# Shaping an antibody interface with a cysteine methyltransferase

The target is a cysteine methyltransferase from Gryllotalpicola, or possibly one domain of it: MLPAHGLRAGRRDQLRRHHRQARPVSRAADNDRRGLREYEAAGQFEADAFAEAVLDIVAQIPPGLVMSYGGIAAELGSRASRQVGKVMAHYGSEVPWWRVVHSDGRPADGHEDEALASYRAEGTPLRHSPSGYRIAMRDATWRR

The starting binder is an antibody Fv with these heavy and light variable domains: VH: QVQLQESGPGLVKPSQTLSLTCSFSGFSASSARFVVGWIRQPSGKGLEWLANILYLEGNYYNPSLKSRLTISKDTSKNQVSLKITSVTAADTAVYFCARTRLGRFDYWGQGTLVTVSS VL: DIQMTQSTSSLSASVGDRVTITCRASQRIDGYLAWYQQKPGKAVKLLIYYASNLESGVPSRFSGSGSGTDYTLTISSLQQEDFATYFCQQKDKFPPTFGQGTKLEIK

Co-folded model of the target and the binder:
Amino acid sequence: MLPAHGLRAGRRDQLRRHHRQARPVSRAADNDRRGLREYEAAGQFEADAFAEAVLDIVAQIPPGLVMSYGGIAAELGSRASRQVGKVMAHYGSEVPWWRVVHSDGRPADGHEDEALASYRAEGTPLRHSPSGYRIAMRDATWRR
Amino acid sequence: QVQLQESGPGLVKPSQTLSLTCSFSGFSASSARFVVGWIRQPSGKGLEWLANILYLEGNYYNPSLKSRLTISKDTSKNQVSLKITSVTAADTAVYFCARTRLGRFDYWGQGTLVTVSS
Amino acid sequence: DIQMTQSTSSLSASVGDRVTITCRASQRIDGYLAWYQQKPGKAVKLLIYYASNLESGVPSRFSGSGSGTDYTLTISSLQQEDFATYFCQQKDKFPPTFGQGTKLEIK
Repeated sequence: MLPAHGLRAGRRDQLRRHHRQARPVSRAADNDRRGLREYEAAGQFEADAFAEAVLDIVAQIPPGLVMSYGGIAAELGSRASRQVGKVMAHYGSEVPWWRVVHSDGRPADGHEDEALASYRAEGTPLRHSPSGYRIAMRDATWRR
Repeated sequence: QVQLQESGPGLVKPSQTLSLTCSFSGFSASSARFVVGWIRQPSGKGLEWLANILYLEGNYYNPSLKSRLTISKDTSKNQVSLKITSVTAADTAVYFCARTRLGRFDYWGQGTLVTVSS
Repeated sequence: DIQMTQSTSSLSASVGDRVTITCRASQRIDGYLAWYQQKPGKAVKLLIYYASNLESGVPSRFSGSGSGTDYTLTISSLQQEDFATYFCQQKDKFPPTFGQGTKLEIK
């Protein structure tokens, strides 16, 4: 399910321009020689596996703590912070999406006001700025 | 085996609050990936998503109905509840609860009919 | 909100027929689409997710295809138990929205 409140900044594939390297030969040639339908299904299973792994991490972030998109990618052995953002755009409503933030402490783009209520309810460390607020990443970053 | 079952009042008078309960088994409200939602189907009409509730008190509502909806859960009982305030005849529908995975509703209850009538 | 349109509300067919049900989104949804089967008195059943992936336990006569805004569900050889109402649902943009349904009836 698409996130209700967290990731409505944009929906184009523009983040794909900064891809990490594509996984070489992620689908073994023998397994991919079945039908095109089975090949597409195998590709969809790999995408679902990454999405599941991202959401499993996000679901475990404690109240009052956060992780950055890049931090989640690093936990998965990946540099694909944009791919984490895509998972959050499509499925963030399944997890505490406000606990995923930019590395500089900005909340999910376009949802800063929505997220603020959750941060206050959870006691998330914030810092004031003249243009709004940011997550106090030094104090708020969850280190598993 | 994943199973969900709705229960509701059957008949509710206009202006009252409609309360629904979803009881489920085969998965837990304590699961870190827990998501359950409510969907309704007015007679002769399509399906309308109402709300989702997450493991850690995250709640999402259909924007067109948000001011009248409250979703909650009782983790120890594996139950989810939905309240709809100030009901009218337009709220007459079959109400379903369903488990959500990766943006899809993979297991549904059988539905419970609620009629709003004087 | 993304409007999902199933232009055919009712479709008559016979056992053994190949049946195609269509669904159109009001804007691109990039394959984030699911198909459901609804029978009276039974729980709604997920058939297809991600436009073309068959849910576990669903017979192989069901298939899905499409991209962008236009999607189809195909039943290759209709069986007696397939007479039901079929809904599409997008999962690309909040809120999730459903098509109005296509009722498949015995001819």

The site is largely helical. In the starting complex, the heavy chain meets the target from Asp48 to Ala59 and around Glu94, while the light chain reaches target Gln44, His90 and the N-terminal region. Antibody residues are labelled heavy or light, and numbering is sequential along each chain shown.

All structures here are computed, and every effect on binding is a judgement drawn from those models rather than a measurement. Each round makes one swap in the best design so far and is compared with that design.

## Around target His90, Tyr91 and Glu94

In round 1, the light D92L variant's predicted affinity for the target decreases. Light Asp92, in CDR-L3, forms a hydrogen bond with target His90 that a leucine side chain cannot make. That loss is a plausible cause, although the variant cannot be placed reliably on the target.

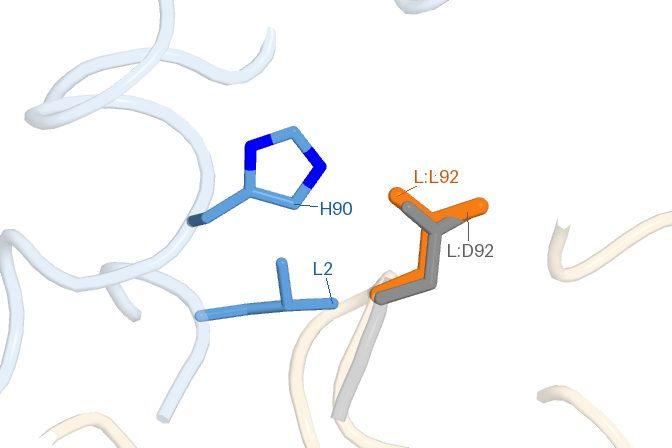
Light D92L is laid onto the earlier pose near target Leu2 and His90, with the old side chain gray, the new one orange and target residues blue. Throughout, dashed lines are the polar contacts of just the one model drawn; a bond that most other predictions lack is treated as absent in the text.

In round 2, introducing light K91I sharply lowers the computed affinity. Light Lys91, also in CDR-L3, only grazes target His90 and Tyr91, and the isoleucine variant has no dependable modelled position. Such faint contacts do not explain so large a loss.

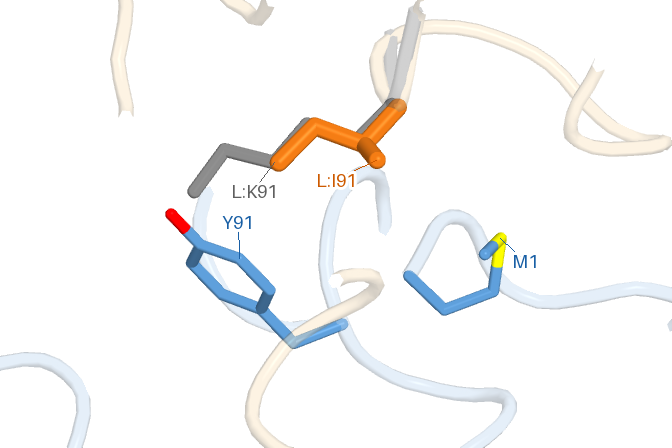
Light K91I is overlaid on the earlier pose beside target Met1 and Tyr91.

In round 3, grafting heavy V35W onto the best design so far greatly loosens its predicted grip. Heavy Val35, in CDR-H1, rests against target Glu94. With tryptophan, no convincing complex emerges, perhaps because the indole ring needs far more room than valine occupies.

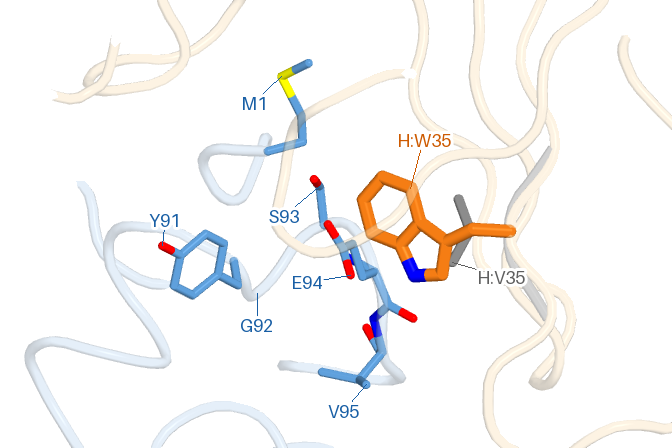
Heavy V35W is superimposed on the earlier pose near target Tyr91, Ser93 and Glu94.

Round 4 evaluates heavy G103T, which badly hurts modelled binding. Heavy Gly103, in CDR-H3, hydrogen bonds to target Glu94 through its backbone, whereas the variant's placement is uncertain. Glycine allows close approaches and backbone angles that are difficult for a branched residue, so threonine may disturb this bond.

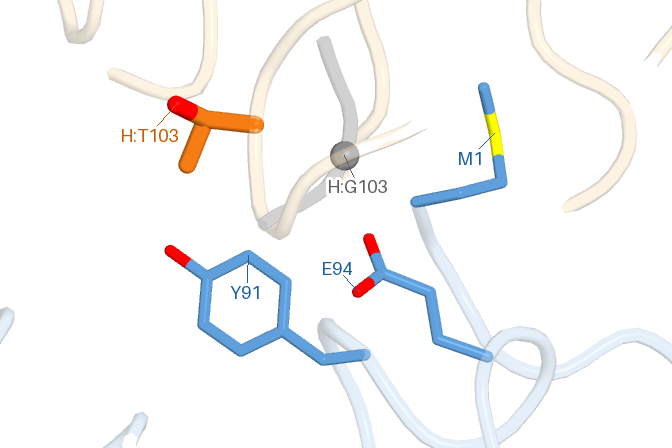
Heavy G103T is laid onto the earlier pose beside target Tyr91 and Glu94.

Round 5 sets heavy T100V against the best design so far, still the starting Fv, and the variant is predicted to bind tighter. Threonine and valine at this CDR-H3 position both merely brush target Glu94, so direct contacts leave the gain unexplained. Replacing a hydroxyl with a methyl may change how the loop settles, and the pose does shift. The swap is carried forward.

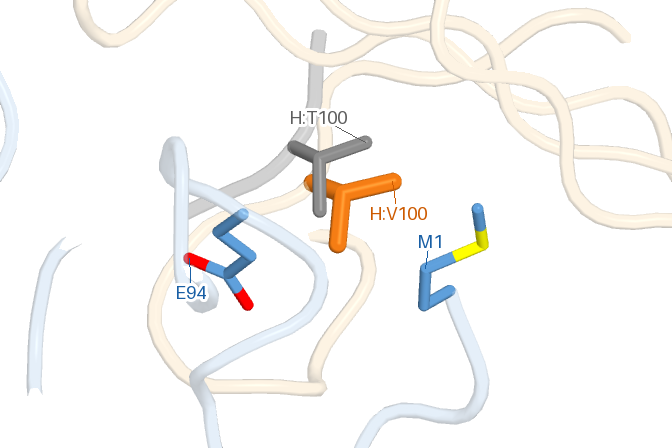
Heavy T100V is shown with target Met1 and Glu94.

## Beside target Asp48 and Trp98

In round 6, the light Y49T variant's predicted affinity increases. Light Tyr49, a framework residue, lies against target Asp48 and hydrogen bonds to it, while threonine scarcely reaches it. The Fv moves, and heavy Leu54 loses contact with target Ser93. These losses do not account for a gain, though the smaller side chain may let the antibody seat itself better overall. The swap is kept alongside heavy T100V.

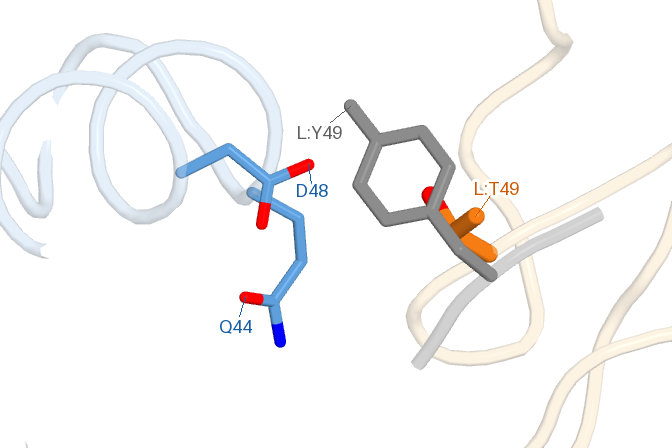
Light Y49T is shown with target Gln44 and Asp48.

In round 7, introducing heavy L56V raises the expected affinity. Both leucine and valine at this CDR-H2 position press against target Pro96 and Trp98. The pose adjusts, suggesting that the shorter hydrophobic side chain fits these rings more comfortably. This swap also joins the best design so far.

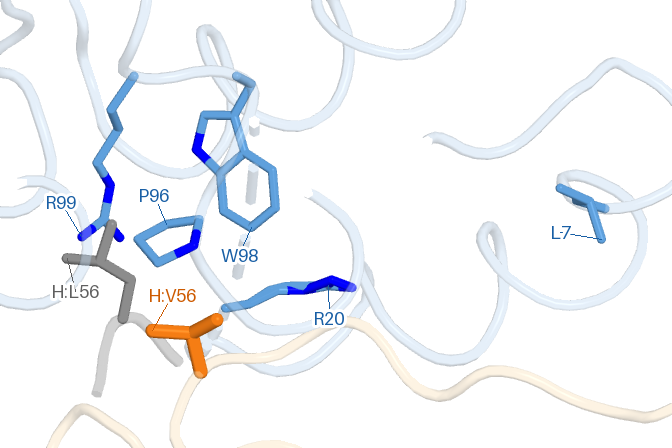
Heavy L56V appears near target Pro96, Trp98 and Arg99.

In round 8, adding heavy G58P leaves the modelled grip about the same. Heavy Gly58, in CDR-H2, has only a glancing contact with target Arg11. Proline meets target Trp98, but in the shifted complex heavy Val56 parts from target Pro96. The gain and loss may cancel, and glycine stays.

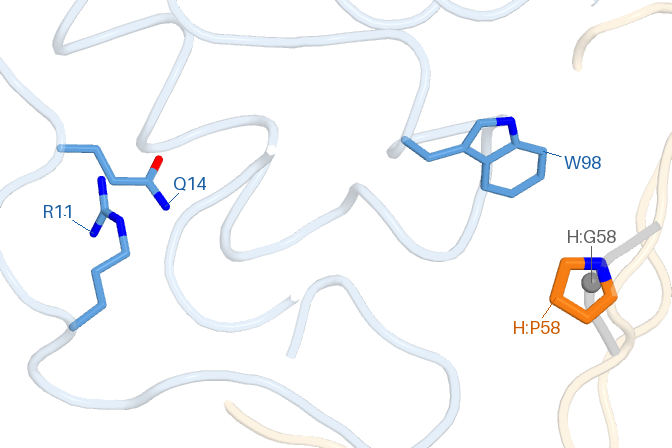
Heavy G58P appears with target Arg11, Gln14 and Trp98.

## Between target Glu52 and Glu94

Round 9 tests heavy V35R, which severely hurts predicted binding. Arginine keeps valine's contact with target Glu94 and adds packing and a hydrogen bond to target Ser93. However, the pose changes, separating light Tyr50 from target Gln44 and light Phe94 from target Met1. Together with the tryptophan result, this suggests that the position has little room for a large side chain, even one charged oppositely to the nearby glutamate.

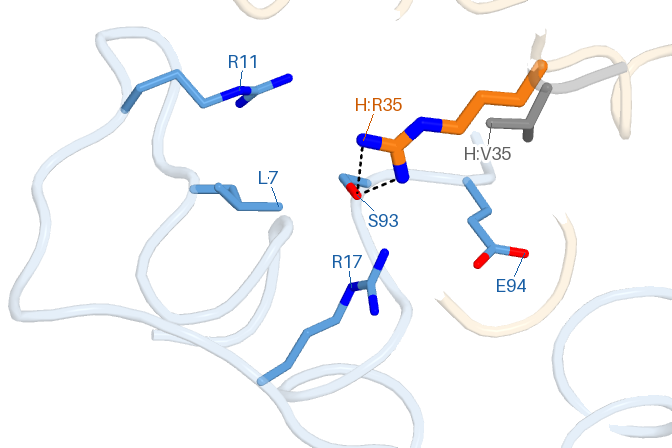
Heavy V35R is shown beside target Ser93 and Glu94.

Round 10 compares heavy L102Y with the best design so far, and the variant is expected to bind far more weakly. Heavy Leu102, in CDR-H3, nestles among target Asp48, Ala51, Glu52 and Tyr91, with a backbone hydrogen bond to target Glu94. Tyrosine retains most of this, trades target Asp48 for Leu55 and adds a hydrogen bond to target Glu52. The pose shifts, so the long, rigid ring may cost more in fit than its new bond returns.

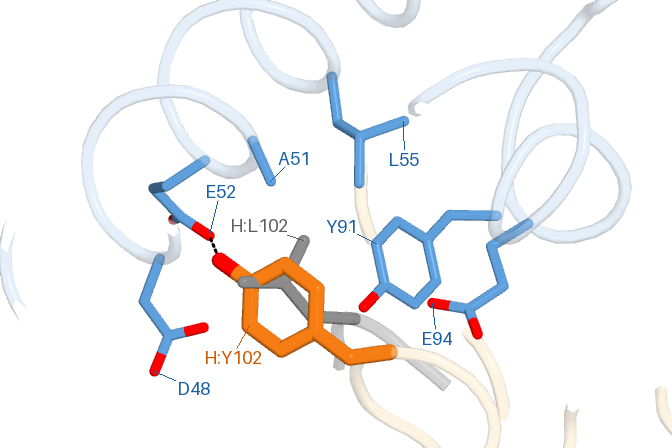
Heavy L102Y sits among target Asp48, Ala51, Glu52, Leu55, Tyr91 and Glu94.

## Across the CDR-H1, CDR-H2 and CDR-L2 contacts

In round 11, the heavy G58R variant's computed affinity is essentially maintained. Where glycine hardly meets target Arg11, arginine lies against target Trp98, forms a salt bridge with target Glu114 and hydrogen bonds to target Ser118 in an altered pose. The cost of ordering and desolvating a flexible, charged side chain may offset these contacts. Like proline, arginine is not adopted.

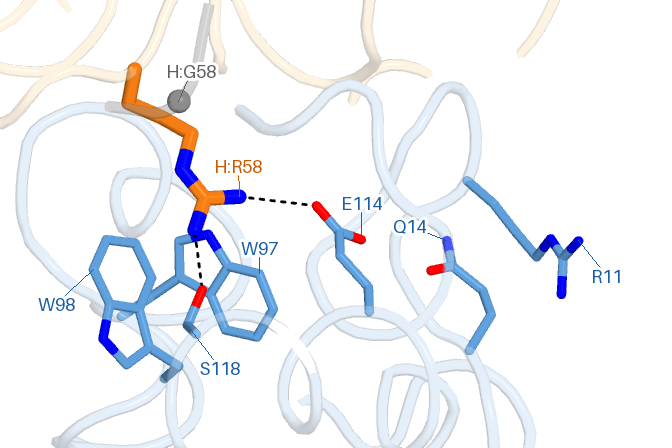
Heavy G58R appears with target Arg11, Trp98, Glu114 and Ser118.

In round 12, introducing heavy Y60R decreases predicted affinity. Heavy Tyr60, in CDR-H2, leans on target Pro3 and Ser93. After the swap the Fv shifts, and arginine only skims target Met1, Leu2 and Ser93. The broad aromatic ring probably supplies a packing surface that arginine does not reproduce.

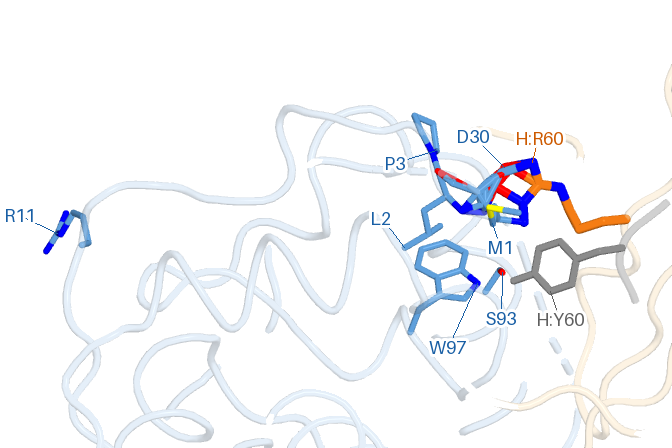
Heavy Y60R is shown near target Met1, Leu2, Pro3 and Ser93.

In round 13, grafting heavy A32W onto the best design so far loosens its modelled grip. Heavy Ala32, in CDR-H1, touches target Ala59, and tryptophan extends that contact to target Gln60. Meanwhile light Phe94 loses target Met1, which suggests that the added bulk nudges the antibody away from a better orientation.

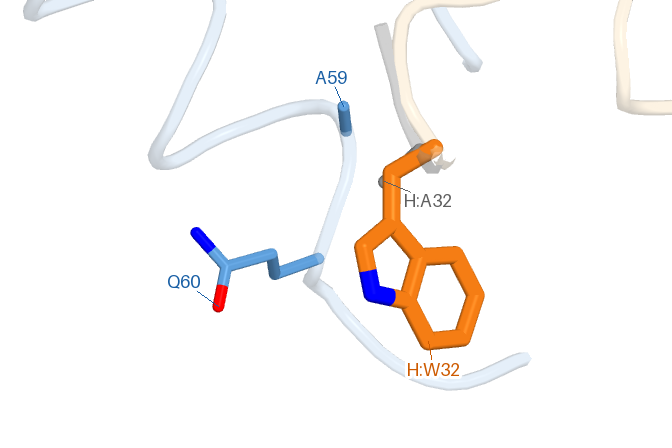
Heavy A32W lies beside target Ala59 and Gln60.

Round 14 evaluates light N53S, which neither helps nor hurts predicted binding appreciably. Light Asn53, in CDR-L2, rests on target Phe45, whereas serine just brushes target Gln44 in a shifted pose. The original contact appears to contribute little, and asparagine is retained.

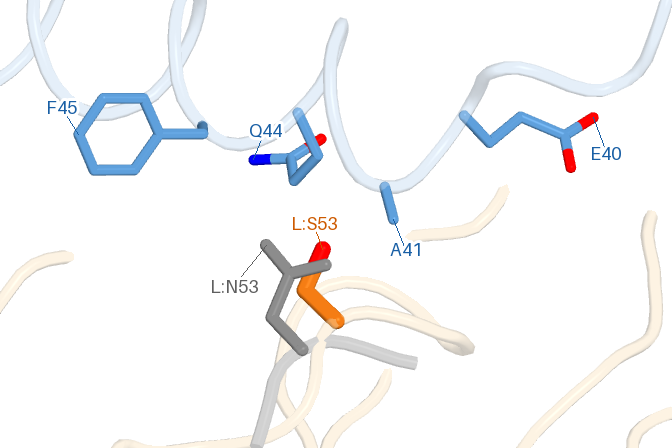
Light N53S is shown near target Gln44 and Phe45.

Round 15 sets heavy V56G against the best design so far, and the variant is predicted to bind much more weakly. Valine's packing against target Pro96 and Trp98 disappears, with no stable contact to replace it. As the Fv moves, heavy Arg104 also loses its salt bridge to target Asp48. Since valine outperforms both leucine and glycine, the position seems to need a hydrophobic side chain of modest size.

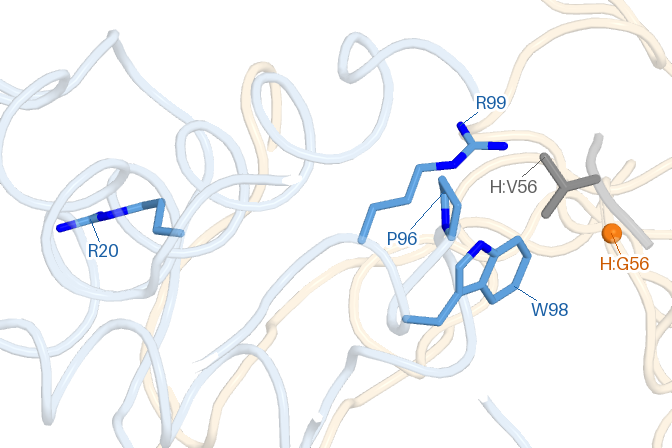
Heavy V56G appears near target Pro96, Trp98 and Arg99.

In round 16, the heavy L54H variant's expected affinity falls. Heavy Leu54, in CDR-H2, lies against target Glu94. Histidine keeps that contact, touches target Ser93 and hydrogen bonds to its backbone. In the new pose, heavy Ala32 gains target Pro96 but heavy Tyr60 loses target Ser93. That loss, or the cost of burying a polar ring, may outweigh the additions, and leucine stays.

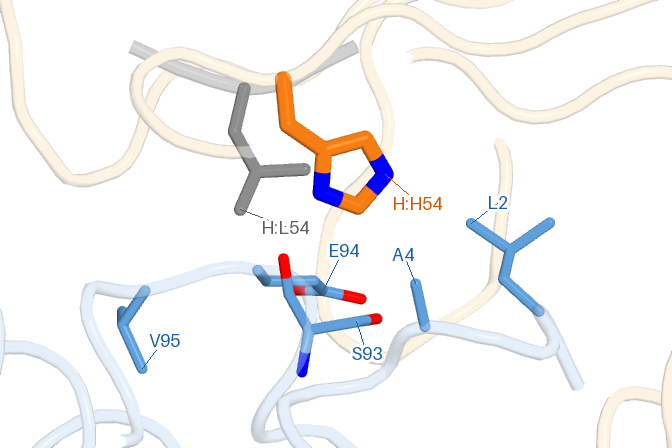
Heavy L54H is shown with target Ser93, Glu94 and Val95.

## The whole interface

The best design overall carries heavy L56V/T100V and light Y49T, and is predicted to bind far better than the starting Fv, with a confidently modelled interface.

Its sequences are: VH: QVQLQESGPGLVKPSQTLSLTCSFSGFSASSARFVVGWIRQPSGKGLEWLANILYVEGNYYNPSLKSRLTISKDTSKNQVSLKITSVTAADTAVYFCARVRLGRFDYWGQGTLVTVSS VL: DIQMTQSTSSLSASVGDRVTITCRASQRIDGYLAWYQQKPGKAVKLLITYASNLESGVPSRFSGSGSGTDYTLTISSLQQEDFATYFCQQKDKFPPTFGQGTKLEIK

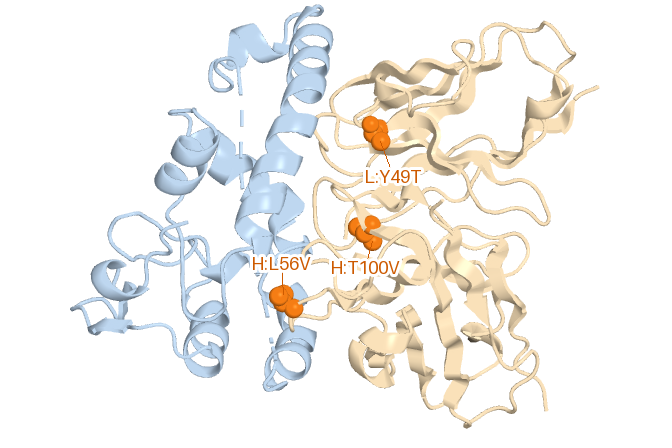
The final complex shows the target in pale blue and the binder in pale orange, with side chains that differ from the start as orange spheres.

The predictions favor a CDR-H3 with leucine at heavy 102 and glycine at heavy 103, both bonding to target Glu94 through the backbone, and valine at heavy 100. Around it they prefer aliphatic side chains, with heavy Val35 and Leu54 against target Glu94 and heavy Val56 against target Pro96 and Trp98. Small heavy Ala32 and aromatic heavy Tyr60 add to the packing.

Polar contacts complete the modelled interface. Heavy Arg33 pairs with target Glu52 and Asp56, heavy Arg104 pairs with target Asp48, and light Tyr50 hydrogen bonds to target Asp48 and Tyr91, although no swap tests these residues. The predictions support keeping light Lys91 and Asp92, which in the final model bond to target Tyr91 and His90 respectively, and prefer threonine to tyrosine at light 49. Heavy 58 and light 53 tolerate the alternatives tried.

They disfavor extra bulk at heavy 32, 35, 102 and 103, removal of the side chain at heavy 56, histidine at heavy 54, arginine at heavy 60, and aliphatic replacements at light 91 and 92. On this target, the models appear to reward side chains that fit the available space more than those that simply add contacts.